The target is a YlxR domain-containing protein from an unclassified Arthrobacter: MAAQDSSAHAELTLPNPAVRTCIGCRKATARDQLIRLVRSTNGTGETVALVDVQARMPGRGAWLHPGLECWRLAIKRRAIGRALPGVTNVHAVELFAEEGLPTQA

The starting binder is a nanobody, numbered sequentially rather than by an antibody scheme: QVKLEESGGGLVQAGRSLRLSCAASEHFLDLYNMGWFRQAPGKERESVAVIFGKTGITSYADSVKGRFTISRDNAKKTLYLQMNSLKPEDTAVYYCAAFEPTLPQEKSWGQGTQVTVSS

Folding the sequences together gives this model.
């Protein structure tokens, strides 16, 4: 297993770790201003996207501004599946967009 | 289940400020997403501001950005909404709500506090 390849090590040496790209609007943003999504498996074996508000779940994340427009763009453009390969179910993300976020028109 | 009670509403002139408080029954408010919602007569309830989990990321409705600030104090078990530069359009009943990150449709609600902004 190549868990410690040199590209992962080089990223820790040079990166600007406080910045991520929002997968909705595609703008670089301070990580502490974005909500994390992660890939997981539900009780029926589907690969799902989950909202990781505490930013503590393992694995690499996808990141979104905490506003409805960015979440709807990501869903419409299927950006979640590109950022989190294998995800086929985004219902938790859709529900959070509709129930958890203020409108930012 | 967390219990919530709002206070601090009242009648205020346009351009002035109010601070709303929401007392909660639990200390660990940062395990929840918490927010302020409002409902004006004849309108649907709308989300005004939300603060998310331990990260403390905030989000605001466009109509209140730059004027309202959500915050919380876990030691006092209280969520706040500082409302500056109030407008008559801000007149509504304001509700505090809390929800677990995975269950945003299952919010715990307060009973509401009236804010009336006179021109």
């Amino acid at each position: 297993m190549a868990a410690q390849d040199s590209s992962a090590h080089a990223e820790l040496t040079l990166p600007n770790p406080a910045v991520r790209t929002c997968i909705g609007c595609r703008k670089a943003t301070a990580r502490d201003q974005l909500i994390r999504l992660v890939r997981s498996t539900n009780g029926t074996g589907e690969t799902v996207a989950l909202v990781d508000v505490q930013a503590r779940m393992p694995g690499r994340g996808a990141w979104l501004h905490p506003g409805l427009e960015c979440w709807r763009l990501a869903i419409k453009r299927r950006a979640i599946g590109r950022a989190l390969p294998g995800v086929t179910n985004v219902h938790a993300v859709e529900l959070f967009a509709e129930e958890g976020l203020p409108t930012q028109a | 289940q967390v219990k919530l009670e709002e206070s601090g509403g009242g009648l205020v002139q346009a351009g002035r400020s109010l601070r709303l408080s929401c007392a909660a029954s639990e200390h660990f408010l940062d395990l929840y997403n918490m927010g302020w919602f409002r409902q004006a007569p004849g309108k649907e309830r709308e989300s005004v501001a939300v603060i998310f989990g331990k990260t403390g990321i905030t989000s605001y409705a466009d109509s209140v950005k730059g004027r309202f600030t959500i915050s919380r104090d876990n030691a006092k078990k209280t969520l706040y909404l500082q409302m500056n530069s109030l407008k008559p359009e801000d007149t509504a009943v304001y509700y505090c709500a809390a929800f677990e990150p995975t269950l945003p449709q299952e919010k715990s609600w307060g009973q509401g506090t009236q804010v009336t902004v006179s021109s």

The site combines the target's strand residues Ile35 and Val51, a helix carrying Leu95, Phe96, Glu98 and Glu99, and loops including Val53, Gln54, Pro66 and Pro102. The nanobody meets it mainly through CDR2 and CDR3. Nothing here is measured: all structures and binding effects are computed.

Each step is compared with the incumbent, the best design so far. Mutated residues are always the binder's, and the partners they touch are the target's.

We begin with isoleucine in place of Phe52 and alanine in place of Ile57 in CDR2, plus glutamine in place of Pro104 in CDR3. Phe52 touches Ile35, Phe96 and Leu101; Ile57 spans Asp32 through Ile35 and Pro66; Pro104 rests against Leu95, Phe96 and Glu99. Predicted binding is greatly reduced. Position 52 loses Phe96 and Leu101, position 57 keeps only Gln33, and position 104 disengages, so lost nonpolar packing is the likely cost.

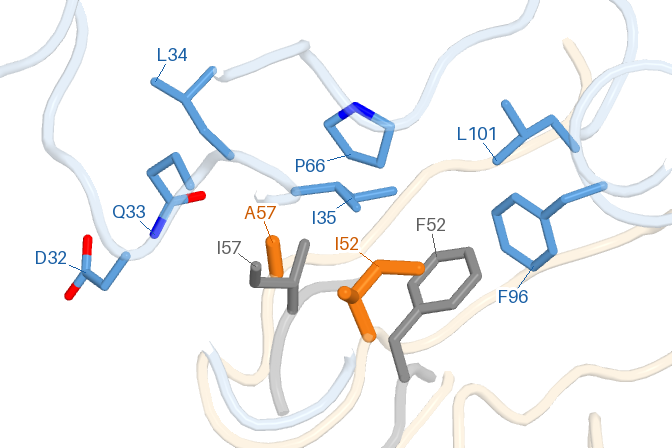
Isoleucine in place of Phe52 and alanine in place of Ile57 near target Ile35, Pro66 and Phe96, with old side chains gray, new ones orange and target residues blue. Dashes in these pictures mark polar contacts in a single prediction; only those that persist from model to model count as bonds in the text.

Next comes glycine in place of CDR2's Lys54, which lies against Gln54 and makes a backbone hydrogen bond to it. Predicted binding is improved, and this becomes the incumbent. The glycine forms a backbone-to-backbone hydrogen bond with Val53, perhaps because its flexibility lets the loop settle closer.

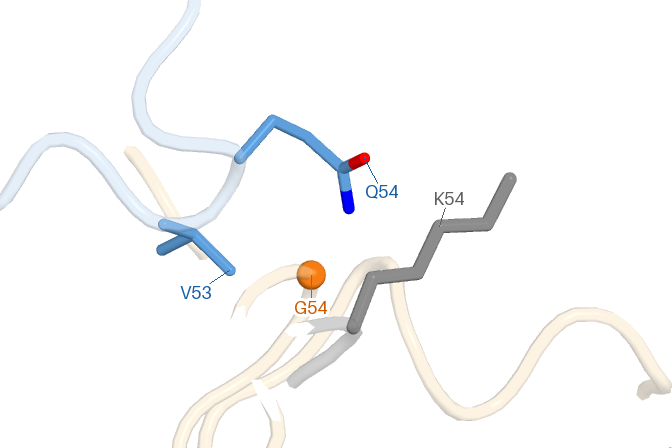
Glycine in place of Lys54, beside target Val53 and Gln54.

Now take aspartate in place of Leu31 in CDR1, serine in place of Gly53 and threonine in place of Pro101. Leu31 touches Gln54, Gly53 grazes Val53, and Pro101 grazes Val51 and Val53. The result is a better predicted binder, and we keep all three. Asp31 finds no lasting partner, but Ser53 hydrogen-bonds to Gln54 and Thr101 nestles against Val51, Val53 and Phe96. Either new interaction could account for the gain.

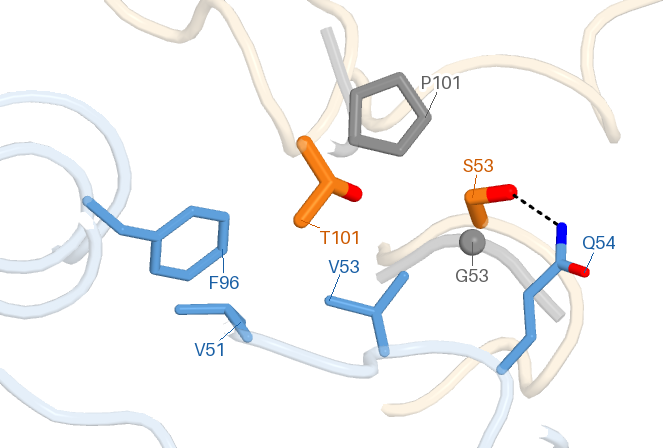
Threonine in place of Pro101 and serine in place of Gly53, with target Val51, Val53, Gln54 and Phe96.

The following step puts leucine in place of Pro104, which sits against the helix at Leu95, Phe96 and Glu99. The modelled interface deteriorates sharply. Leucine holds none of those contacts, and the binder's Ser53 loses its hydrogen bond. Hydrophobicity seems insufficient here; proline's compact ring probably shapes the loop to fit the helix.

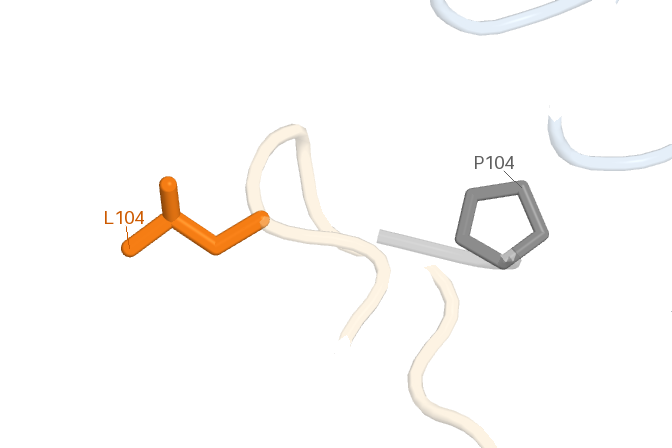
Leucine in place of Pro104, with the two binders superimposed.

In CDR2, consider serine in place of Thr55, leucine in place of Ile57 and aspartate in place of Ser59. Thr55 touches Gln54, and Ile57 touches Asp32, Gln33 and Pro66. Ser59 lies against Pro66 and Pro102, hydrogen-bonding to the Pro66 backbone. This is a much poorer predicted binder, with no reliable placement on the target. Aspartate normally cannot donate that hydrogen bond, which may contribute.

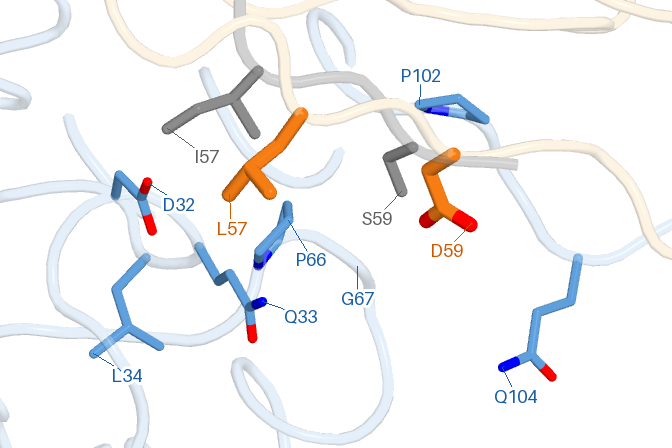
Aspartate in place of Ser59 and leucine in place of Ile57, near target Gln33, Pro66 and Pro102.

Then we have tryptophan in place of Phe52, threonine in place of Gly54 and isoleucine in place of Thr101. Phe52 sits among Ile35, Pro66, Phe96 and Leu101; Gly54 brushes Gln54; Thr101 meets Val51, Val53 and Phe96. Predicted binding is heavily reduced, and the complex is too uncertain to read. All three residues grow, so crowding is plausible.

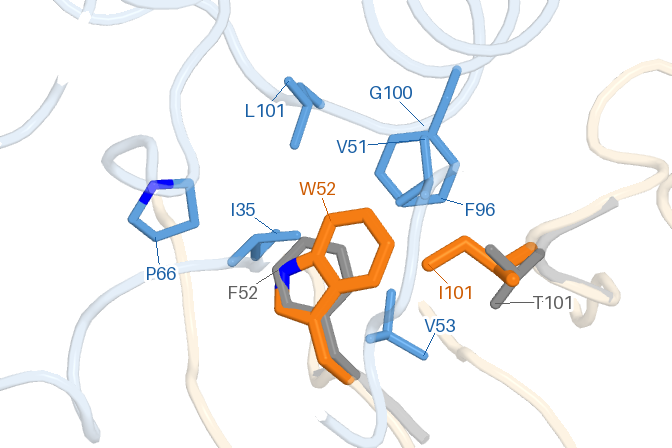
Tryptophan in place of Phe52 and isoleucine in place of Thr101, overlaid near target Ile35, Val53 and Phe96.

Another step combines methionine in place of Ser59, phenylalanine in place of Thr101 and serine in place of Pro104. These positions contact Pro66 and Pro102, the valines and Phe96, and the helix, respectively. The modelled interface deteriorates badly. With no dependable binding geometry, we cannot apportion the blame.

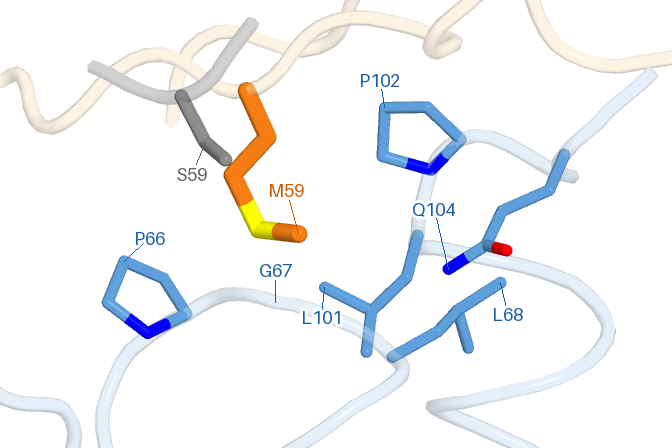
Methionine in place of Ser59, near target Pro66 and Pro102.

Within CDR3, we try proline in place of Thr102, asparagine in place of Leu103 and arginine in place of Gln105. The first two have no stable partner, while Gln105 touches Leu95 and Glu99. The modelled interface improves, giving a new incumbent. Arg105 retains both contacts and adds salt bridges to Glu98 and Glu99; the new proline just brushes Leu95, and Asn103 stays free. Charge pairing is the likeliest explanation, though loop stiffening may help.

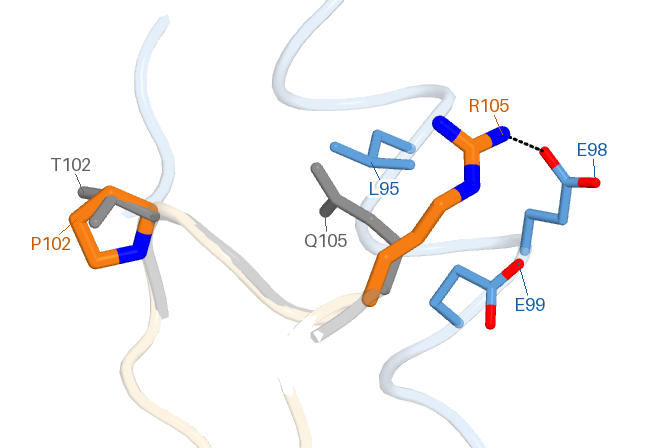
Arginine in place of Gln105 and proline in place of Thr102, with target Leu95, Glu98 and Glu99.

Now consider valine in place of Thr101, histidine in place of Pro104 and histidine in place of Arg105. Thr101 meets the valines and Phe96, while the other two engage the helix. Predicted binding is reduced by a wide margin. Val101 and His104 make no persistent contact, and His105 keeps only Leu95. Mostly neutral histidine is presumably a weak partner for the glutamates.

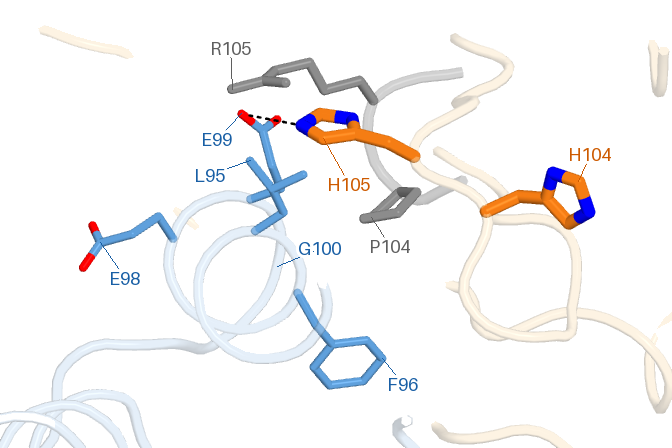
Histidines in place of Arg105 and Pro104, near target Leu95, Phe96, Glu98 and Glu99.

Next are glutamine in place of CDR1's Asn33, which skims Val53 and Phe96, with isoleucine in place of Pro104 and leucine in place of Arg105, both at the helix. The variant is a far poorer predicted binder. The glutamine engages Val53 and Phe96 more fully, but Ile104 detaches and Leu105 forms no salt bridges, losses that probably outweigh the gain.

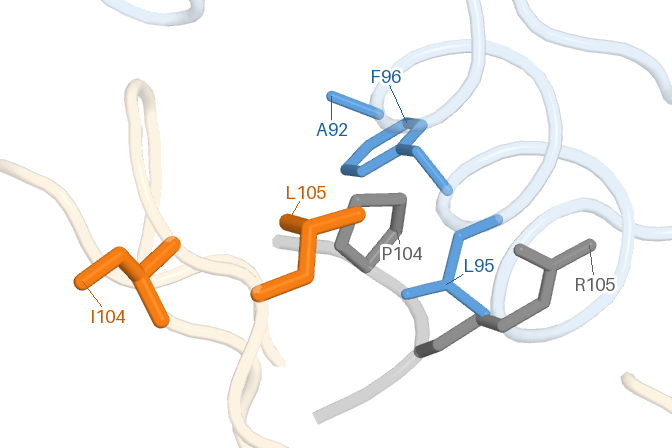
Leucine in place of Arg105 and isoleucine in place of Pro104, superimposed near target Leu95 and Phe96.

We move to tyrosine in place of Ser53, threonine in place of Ile57 and leucine in place of CDR3's Phe99. Ser53 hydrogen-bonds to Gln54, Ile57 covers Asp32 through Leu34 and Pro66, and Phe99 touches Phe96 and Gly100. The modelled interface deteriorates markedly. The binder shifts: Tyr53 touches Gln54 without the hydrogen bond, Thr57 keeps only Gln33, and Leu99 only Phe96. The smaller side chains at 57 and 99 apparently cover too little surface.

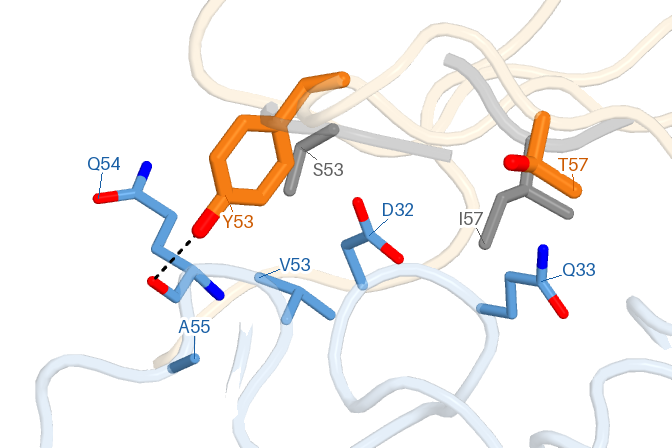
Threonine in place of Ile57 and tyrosine in place of Ser53, superimposed near target Asp32, Gln33 and Gln54.

Leucine in place of Phe99 returns, alongside aspartate in place of Val50 and proline in place of Ser53. Val50, in CDR2, rests on the target's Pro102; the others contact Phe96, Gly100 and Gln54. Predicted binding is strongly reduced, and no trustworthy arrangement emerges. Burying a charge against proline and removing serine's hydroxyl could both hurt.

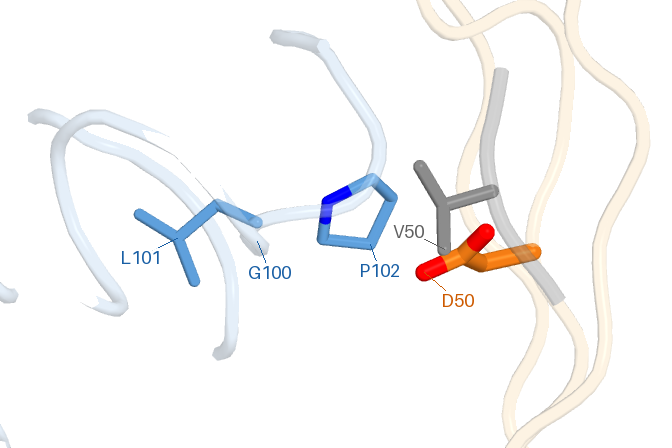
Aspartate in place of Val50, near target Gly100, Leu101 and Pro102.

Here is a single mutation: arginine in place of Ser59, the hydrogen-bond partner of Pro66's backbone. It gives a much poorer predicted binder. Arginine still touches Pro66 and the target's Pro102, but the bond disappears, as do the Gln54 contacts of binder Ser53 and Thr55. The long side chain probably displaces CDR2.

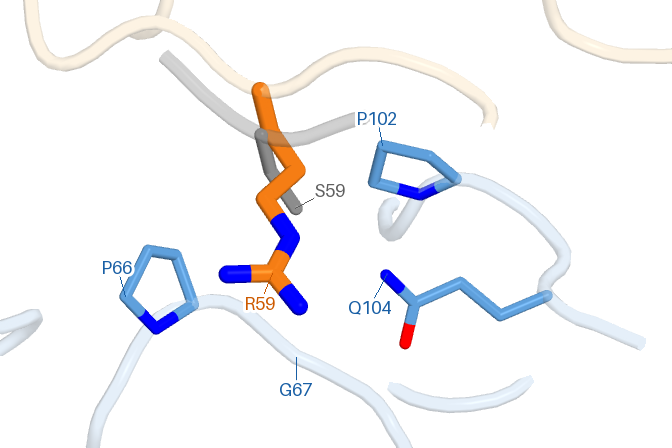
Arginine in place of Ser59, near target Pro66 and Pro102.

We also try arginine in place of Asn33, which lightly touches Val53 and Phe96. Predicted binding is greatly reduced. Arginine lies against Phe96 and hydrogen-bonds to its backbone, yet the binder's Phe52 loses Leu101, Phe99 loses Phe96, and Ser53 loses its bond. The new contact seems to come at its neighbors' expense.

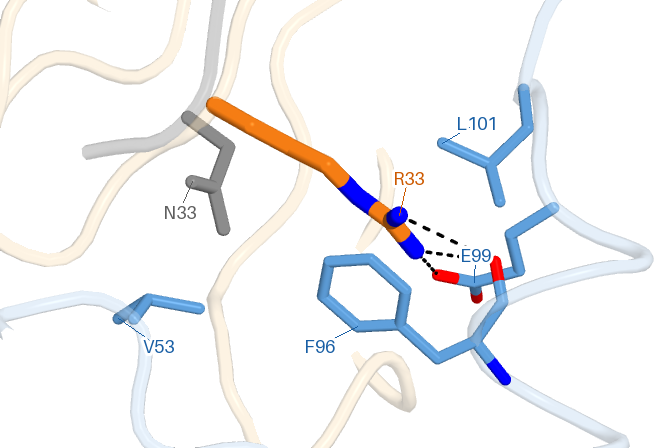
Arginine in place of Asn33, with target Val53, Phe96 and Leu101.

Then come alanine in place of CDR1's Asp30, which grazes Gln54, with leucine in place of Pro104 and isoleucine in place of Arg105 at the helix. The modelled interface deteriorates severely, leaving the binder's position uncertain. That leucine is already costly alone, and isoleucine cannot pair with glutamate.

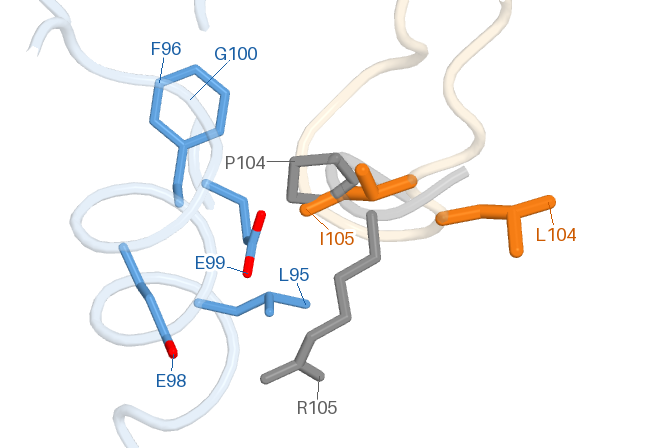
Isoleucine in place of Arg105 and leucine in place of Pro104, overlaid near target Leu95, Glu98 and Glu99.

Take serine in place of Thr58, glutamine in place of Ser59 and serine in place of Thr101. Thr58 brushes Pro66, Ser59 bonds to its backbone, and Thr101 meets the valines and Phe96. This is a far poorer predicted binder. Ser58 makes no lasting contact, Gln59 keeps only the target's Pro102, and Ser101 only Val53, suggesting that both the lost bond and threonine's missing methyl matter.

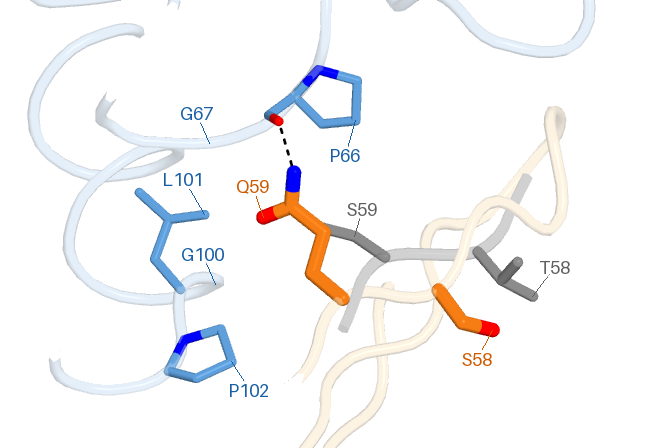
Glutamine in place of Ser59 and serine in place of Thr58, near target Pro66 and Pro102.

The remaining incumbent is the overall best, a far better predicted binder than the start, with a confidently modelled interface. It carries forward Asp31, Ser53, Gly54, Thr101, Pro102, Asn103 and Arg105: QVKLEESGGGLVQAGRSLRLSCAASEHFLDDYNMGWFRQAPGKERESVAVIFSGTGITSYADSVKGRFTISRDNAKKTLYLQMNSLKPEDTAVYYCAAFETPNPREKSWGQGTQVTVSS

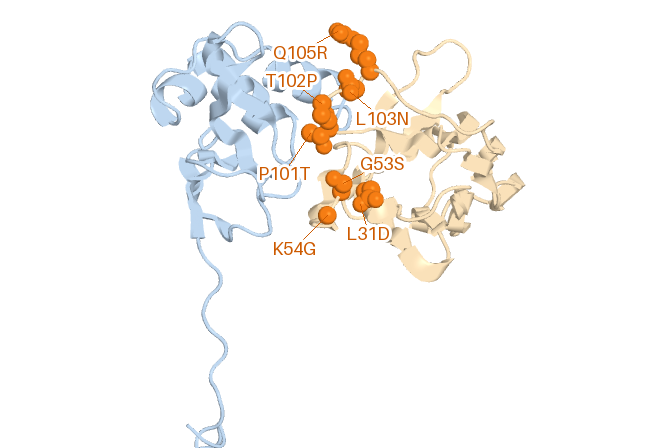
The final complex, with the target pale blue, the binder pale orange and side chains that differ from the start as orange spheres.

So what does this target want? The predictions favor nonpolar coverage from the binder's Val50, Phe52, Ile57 and Phe99, with a compact threonine at 101 against the target's valines and Phe96. In CDR2 they favor glycine at 54 and small hydrogen-bonding serines at 53 and 59. At the helix they favor proline at 104, and positive charges from Arg105 and Lys107 facing the glutamates.

They disfavor replacing Pro104, lengthening Ser59 or putting arginine at 33, each costly in a single mutation. Trimming Ile57 or removing the charge at 105 also looks unfavorable, though that evidence comes only from combined mutations.